Client: How does an antibody grip a surface where exposed isoleucines and valines lie among lysines and polar loops? It has to cover the greasy patches without leaving charges or backbone groups buried and unpaired. My target is a YCII-related domain-containing protein from Oxalobacteraceae.

Target sequence: MEQIDQRYLVQQNKISDGETKPPVFAKVMRSKEGVFEGVSFIKSKEKATVMTIDEAKQAIKWATSKKPNAHEYITKVICVGQ

Starting antibody Fv: VH: QVQLVQSGAEVKKPGASVKVSCKAFGYTSTGPLMHWVRQAPGQGLEWVGWIYFYKGKKNYAQKFQGRVTMTRDTSISTAYMELSRLRSDDTAVYYCARSDIGFNEMVIWGQGTMVTVSS VL: DIQMTQSPSSVSASVGDRVTIACRASESIINNANWYQQRPGKAPQLLIYATQILQSGVPSRFSGSGSGTDFTLTINSLQPEDFATYYCQQDLINHNTFGGGTKLEIK

Predicted complex (target, then binder):
Amino acid sequence: MEQIDQRYLVQQNKISDGETKPPVFAKVMRSKEGVFEGVSFIKSKEKATVMTIDEAKQAIKWATSKKPNAHEYITKVICVGQ
Amino acid sequence: QVQLVQSGAEVKKPGASVKVSCKAFGYTSTGPLMHWVRQAPGQGLEWVGWIYFYKGKKNYAQKFQGRVTMTRDTSISTAYMELSRLRSDDTAVYYCARSDIGFNEMVIWGQGTMVTVSS
Amino acid sequence: DIQMTQSPSSVSASVGDRVTIACRASESIINNANWYQQRPGKAPQLLIYATQILQSGVPSRFSGSGSGTDFTLTINSLQPEDFATYYCQQDLINHNTFGGGTKLEIK
């Protein structure tokens, strides 16, 4: 029960591309101590970070506040394990 | 605190056009899309389309293709929707709605603009 | 285009009741289902996005569930302010579709 509801990816699509190009997915960067340091967006869904909803919200906040072209993207939370 | 304020009610005859405006107040949002949604009296919500506020790309529902034009003026934070060749079944409240930056959901809604099409 | 079929079209209930509203997509939308509340004479308001995530400020008596094609909105312990019309919506980038709405009326 809990595992199904707590598994998410964060994806982005560039608005100008719509659905004609695949999305990119968030990979969370952490320190040796496990401290959140930021997010990179990668093409491989399989290598992307699987998150709880709270972690996903943190990643979205970072991406939308730190990324200089954030307004060019649509960001979504998607459920994993389907 | 973001608000969307729309232009006032319009009464039009069949065959005419209407242009509804939607101005953002509160802060300058870098959110990607402005949506337009209409609701005929006593009916459900119907999506008309969106405009990508900063680059002007548009995407319209198939039903409205060829009759709707969405534009914007970024200098005054205002979006516009123009619907041409009006028919009586275009009578509806027209809403603008916008997401927060980086999101797609319609979080912030205008108050609605009633457009009445009657002979 | 993806159709969203919402049921029931109306429901009568009393304050304190639990209500469940269903929405079915004509093809899988994974978890791209949103729920909106519209009070009479007002613009719609977002309640839930990504199937189950409550929008900021939405009371915890609202919950969403589902995946693929079948989605539900549940309202626990109805309050007087919950008597409104509820819409589901799929929000793909290039196309949005609303359900037909469910009017929740006081019994």

Consultant: Every structure and binding effect we discuss is a computational prediction, with nothing measured. H: and L: mark the antibody's heavy and light chains, target residues have no prefix, and numbering runs sequentially along each chain. Each mutant is compared with the reference, meaning the best design so far.

Client: L:L92 in CDR-L3 only grazes E19 and K76. What does L:L92Y do?

Consultant: It is predicted to be deleterious. The mutant has no reliable pose, so I can only suggest that a rigid ring fits this edge poorly.

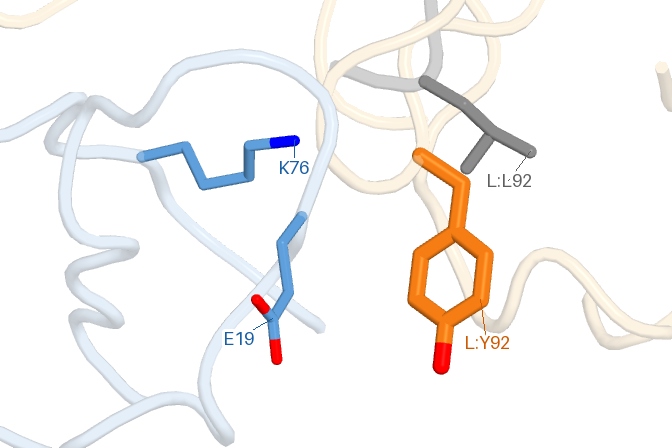
L:L92Y beside E19 and K76, with the old side chain gray, the new one orange and target residues blue. The close-ups each come from a single predicted structure, whose polar contacts are dashed; the text follows the consensus of the predictions, so the two can differ.

Client: H:G102 in CDR-H3 hydrogen-bonds to T75 through its backbone. What about H:G102K?

Consultant: It underperforms in silico, and its placement is uncertain. A long, charged side chain may lack room where the loop lies against the target strand.

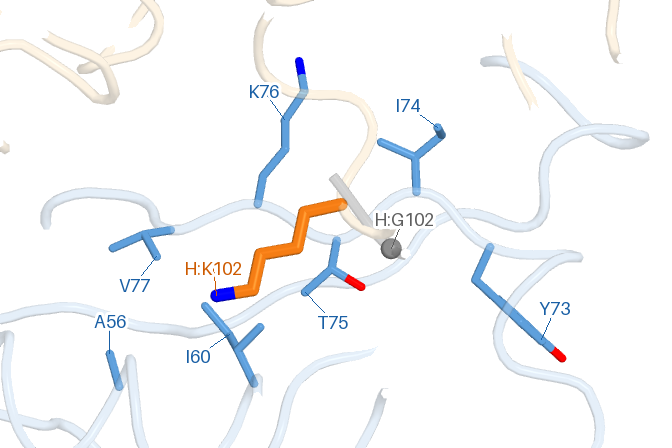
H:G102K overlaid on the reference pose, among A56, I60, Y73, I74, T75, K76 and V77.

Client: H:Y52 rests on I15, L:D91 forms a salt bridge and backbone hydrogen bond with K76, and L:N94 hydrogen-bonds to E19. How does H:Y52R/L:D91S/L:N94D fare?

Consultant: The combination is predicted to be deleterious, with no dependable pose. Serine cannot keep the salt bridge, aspartate may repel E19, and arginine puts charge beside a hydrophobic residue. Any of these could contribute.

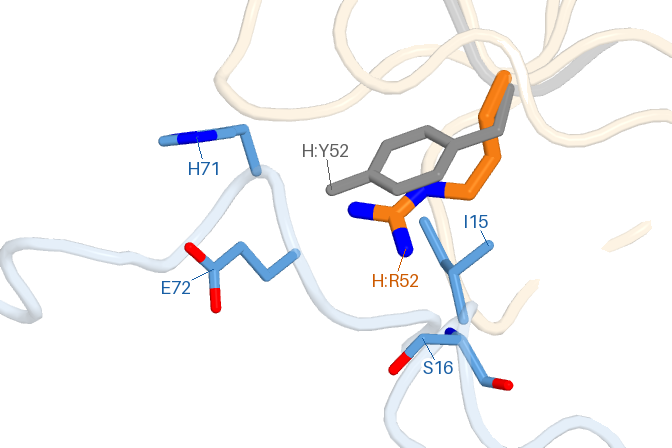
H:Y52R overlaid on the reference pose, near I15, S16, H71 and E72.

Client: Back at the glycine that bonds to T75, what about H:G102N?

Consultant: This mutant underperforms in silico and cannot be placed confidently. Asparagine is uncharged, so bulk or polarity seems a likelier shared problem than lysine's charge alone.

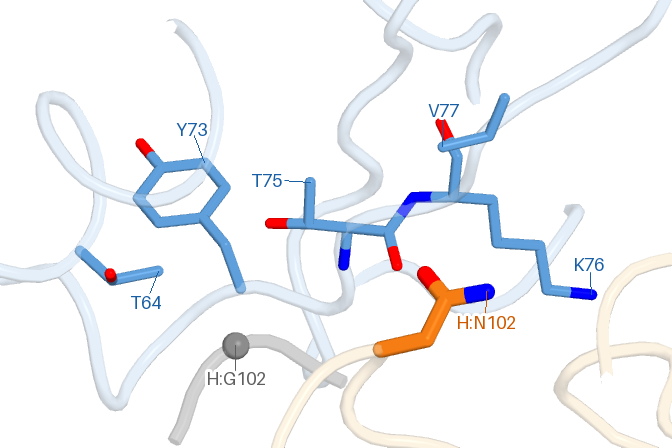
H:G102N overlaid on the reference pose, with T64, Y73, T75, K76 and V77.

Client: L:I53 in CDR-L2 sits against the target's I53 and V77. And L:I53Y?

Consultant: The prediction is deleterious. Its new contacts are unclear, but this aliphatic patch may suit a compact branched side chain better than a long phenol.

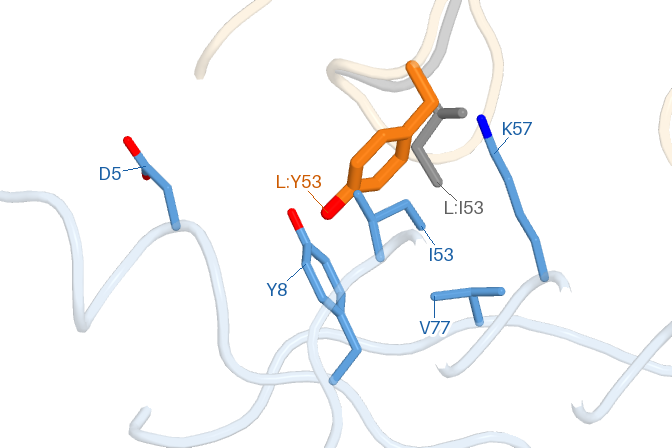
L:I53Y overlaid on the reference pose, near target D5, Y8, I53, K57 and V77.

Client: H:N104 in CDR-H3 touches I74. What happens with H:N104Q?

Consultant: It underperforms in silico, leaving no trustworthy pose. The amide is retained, so the extra reach and flexibility may be the trouble.

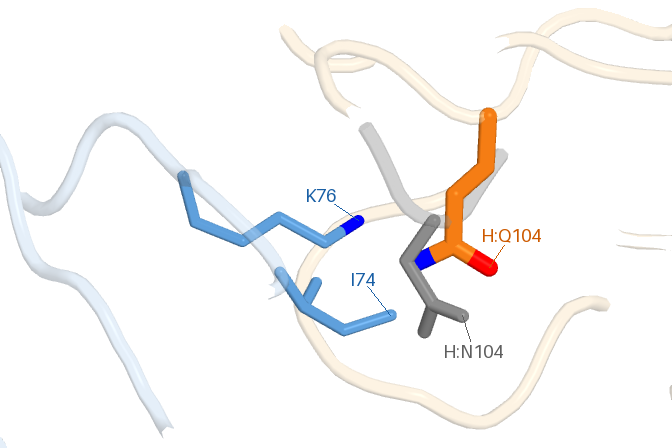
H:N104Q beside I74 and K76.

Client: Its neighbour H:F103 leans on I60. How about H:F103S?

Consultant: That edit is predicted to be deleterious. The geometry is uncertain, though a small hydroxyl side chain presumably cannot replace the ring's hydrophobic cover of the helix.

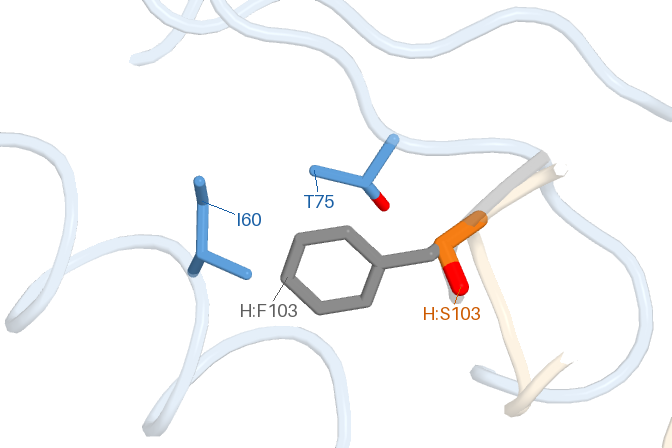
H:F103S with I60 and T75.

Client: H:Y54 in CDR-H2 lies against H71. What does H:Y54T give?

Consultant: It underperforms in silico, so the starting design remains the reference. No clear pose emerges, but threonine may be too short to replace a ring lying against histidine.

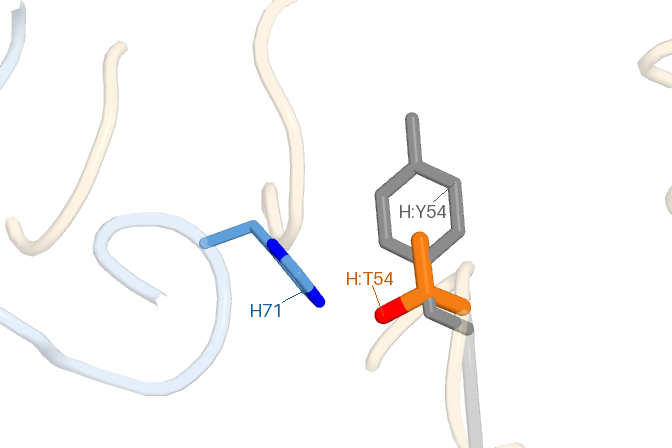
H:Y54T overlaid on the reference pose, next to H71.

Client: L:I29 in CDR-L1 has no consistent contact with the target. What about L:I29T?

Consultant: It outperforms the reference in silico by a wide margin and replaces it. Threonine makes no consistent contact either. Elsewhere, H:K55 gains a salt bridge to E72, and H:K57 settles against I15 and D17 while losing its hydrogen bond to the S16 backbone. H:P32 leaves I15, and H:N104 leaves I74. These shifts do not readily explain the gain, which may come indirectly from a change in loop shape.

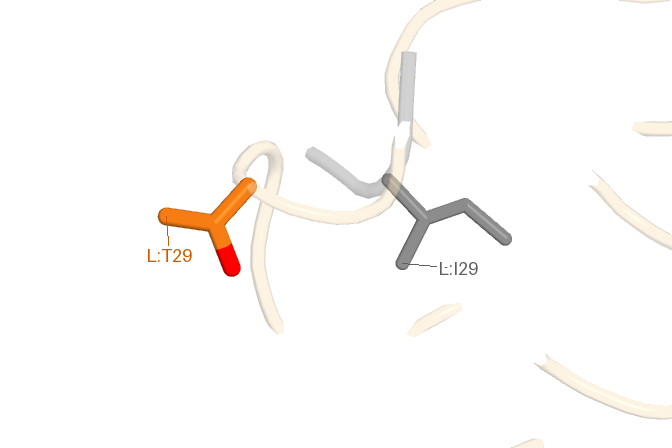
L:I29T with the earlier binder overlaid on the new pose, and no target residue near enough to draw.

Client: In that reference, H:P32 and L:I30 lack stable target contacts, while L:Q52 hydrogen-bonds to Y8. What of H:P32Y/L:I30D/L:Q52N?

Consultant: It is predicted to be beneficial, and all three edits join the reference. L:D30 forms a salt bridge with K45, L:N52 keeps the bond to Y8, and H:Y32 finds no steady partner. Nearby, L:N32 packs against I78 and C79 and moves its hydrogen bond from the backbone of V77 to that of C79. The H:K55 bridge to E72 disappears. Charge pairing with K45 plausibly helps, but no single edit can take the credit.

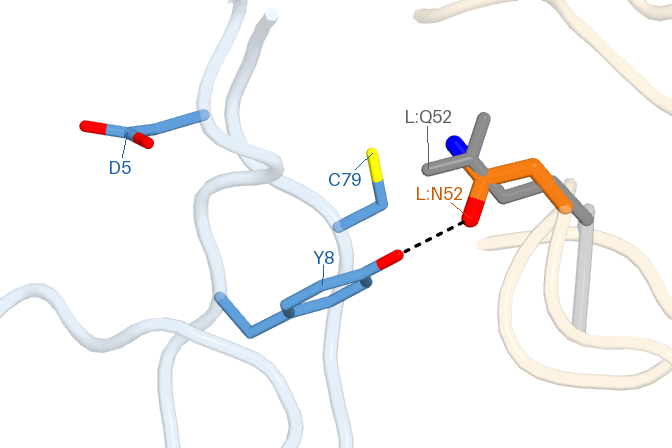
L:Q52N with D5, Y8 and C79.

Client: Here H:G102 shares a backbone-to-backbone hydrogen bond with T75. What does H:G102A do?

Consultant: It outperforms the reference in silico and is carried forward. Alanine touches T64, while H:I101 now pairs with the T75 backbone and packs against H71 and I74. H:F103 stops packing against T75, and K76 loses its contact with L:I93 and its bond to the L:D91 backbone. I infer a small space that accepts a methyl group but not lysine or asparagine, although those were tried in the starting design.

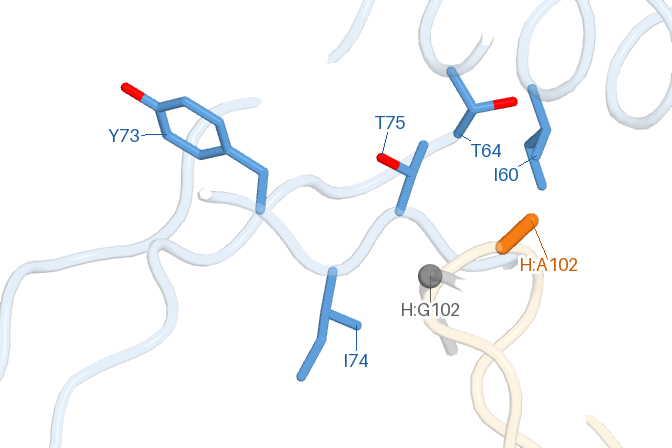
H:G102A among I60, T64, Y73, I74 and T75.

Client: H:F103 now contacts the target's K57, I60 and V77, and pairs with the T75 backbone. And H:F103Y?

Consultant: It is predicted to be neutral, so the reference stands. Tyrosine keeps those contacts, and L:D91 regains its backbone bond to K76. Taken with the serine mutant, this suggests that the ring matters and the added hydroxyl offers little.

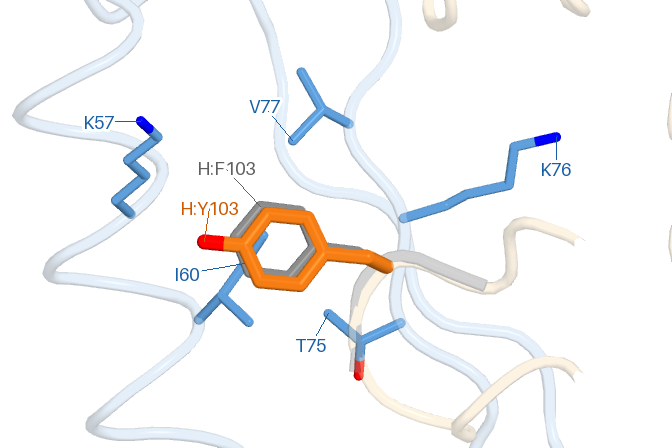
H:F103Y with target K57, I60, T75, K76 and V77.

Client: H:Y52 touches I15 and hydrogen-bonds to the H71 backbone, H:K58 brushes D17, and L:I53 meets the target's Y8 and I53. How does H:Y52F/H:K58E/L:I53L fare?

Consultant: It underperforms badly in silico. H:F52 contacts I15, E72 and I74 but lacks the bond to H71, H:E58 has no lasting contact, and L:L53 keeps the same partners. Among other shifts, H:Y54 gains a hydrogen bond to H71, while H:K57 leaves D17 and H:N59 loses its bond to the S16 backbone. The missing hydroxyl or an acid near D17 could unsettle CDR-H2, but these effects cannot be separated from each other or from the leucine's.

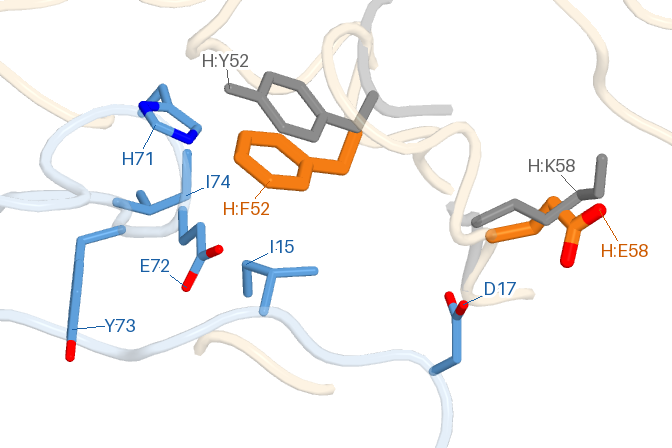
H:Y52F and H:K58E with I15, D17, H71, E72, Y73 and I74.

Client: What about H:K58V/L:N31E/L:D91I? In the reference, H:K58 skims D17, L:N31 has no regular partner, and L:D91 forms a salt bridge with K76.

Consultant: It is predicted to be strongly deleterious, without a credible pose. Isoleucine would deprive K76 of its countercharge. Both mutants that remove L:D91 do worse, which points toward that bridge, but each carries other edits too.

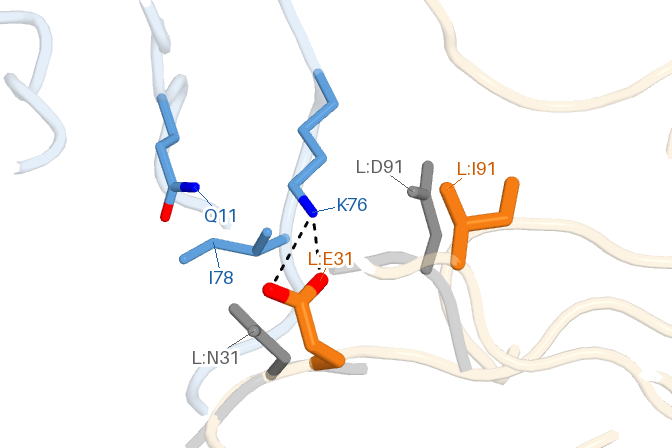
L:D91I and L:N31E near Q11, K76 and I78.

Client: And H:K58L alone, replacing the lysine that just reaches D17?

Consultant: The prediction is neutral, and the edit is not kept. Leucine hydrogen-bonds to D17 through its backbone, which needs no particular side chain. Losing this lysine's charge therefore seems insufficient to explain the two preceding results.

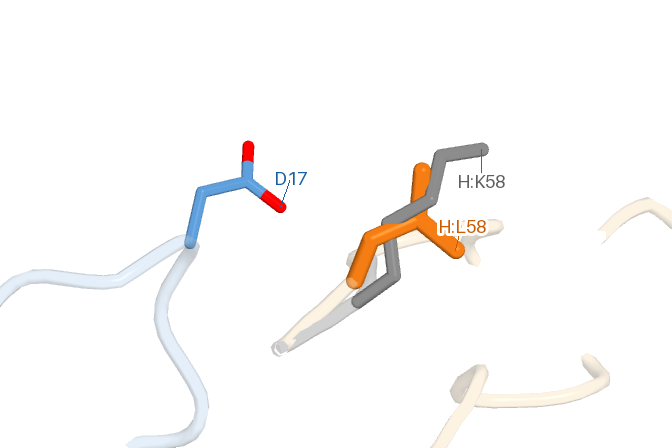
H:K58L beside D17.

Client: Which design comes out best overall?

Consultant: The one carrying H:P32Y/H:G102A/L:I29T/L:I30D/L:Q52N. It far outperforms the starting design in silico, and its interface is predicted with confidence.

Its sequence: VH: QVQLVQSGAEVKKPGASVKVSCKAFGYTSTGYLMHWVRQAPGQGLEWVGWIYFYKGKKNYAQKFQGRVTMTRDTSISTAYMELSRLRSDDTAVYYCARSDIAFNEMVIWGQGTMVTVSS VL: DIQMTQSPSSVSASVGDRVTIACRASESTDNNANWYQQRPGKAPQLLIYATNILQSGVPSRFSGSGSGTDFTLTINSLQPEDFATYYCQQDLINHNTFGGGTKLEIK

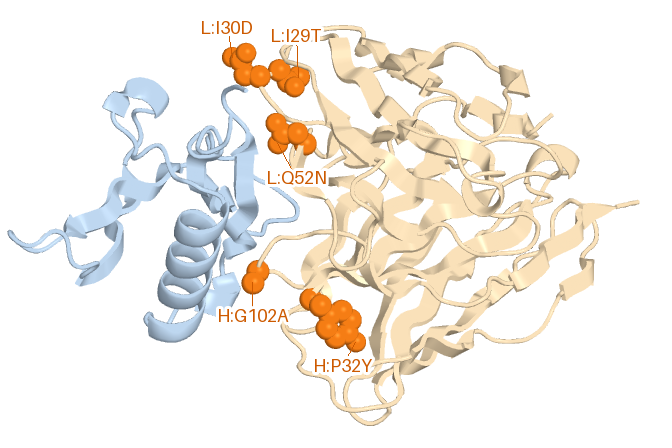
The final complex, with the target pale blue, the binder pale orange and side chains that differ from the start as orange spheres.

Client: So what does this target want from a binder?

Consultant: The predictions favor a CDR-H3 fitted closely to the target strand, with H:I101 and H:F103 bonding to the T75 backbone. They prefer a small alanine at H:102, either phenylalanine or tyrosine at H:103 over I60, and asparagine over glutamine at H:104. In CDR-H2, they support keeping H:Y54 against H71 and, less certainly, H:Y52 against I15.

On the light chain, they favor aliphatic L:I53 on the hydrophobic patch, with polar partners around it: L:D91 for K76, L:N52 for Y8 and L:N32 for the C79 backbone. Threonine is favored at L:29, apparently indirectly. The case for L:D30 is weaker, since it arrives with other edits and its K45 bridge is not among the final design's steady contacts.

The predictions argue against long or polar side chains at H:102, small polar replacements for the rings at H:54 and H:103, tyrosine at L:53 or L:92, and probably any edit that leaves K76 without an acidic partner.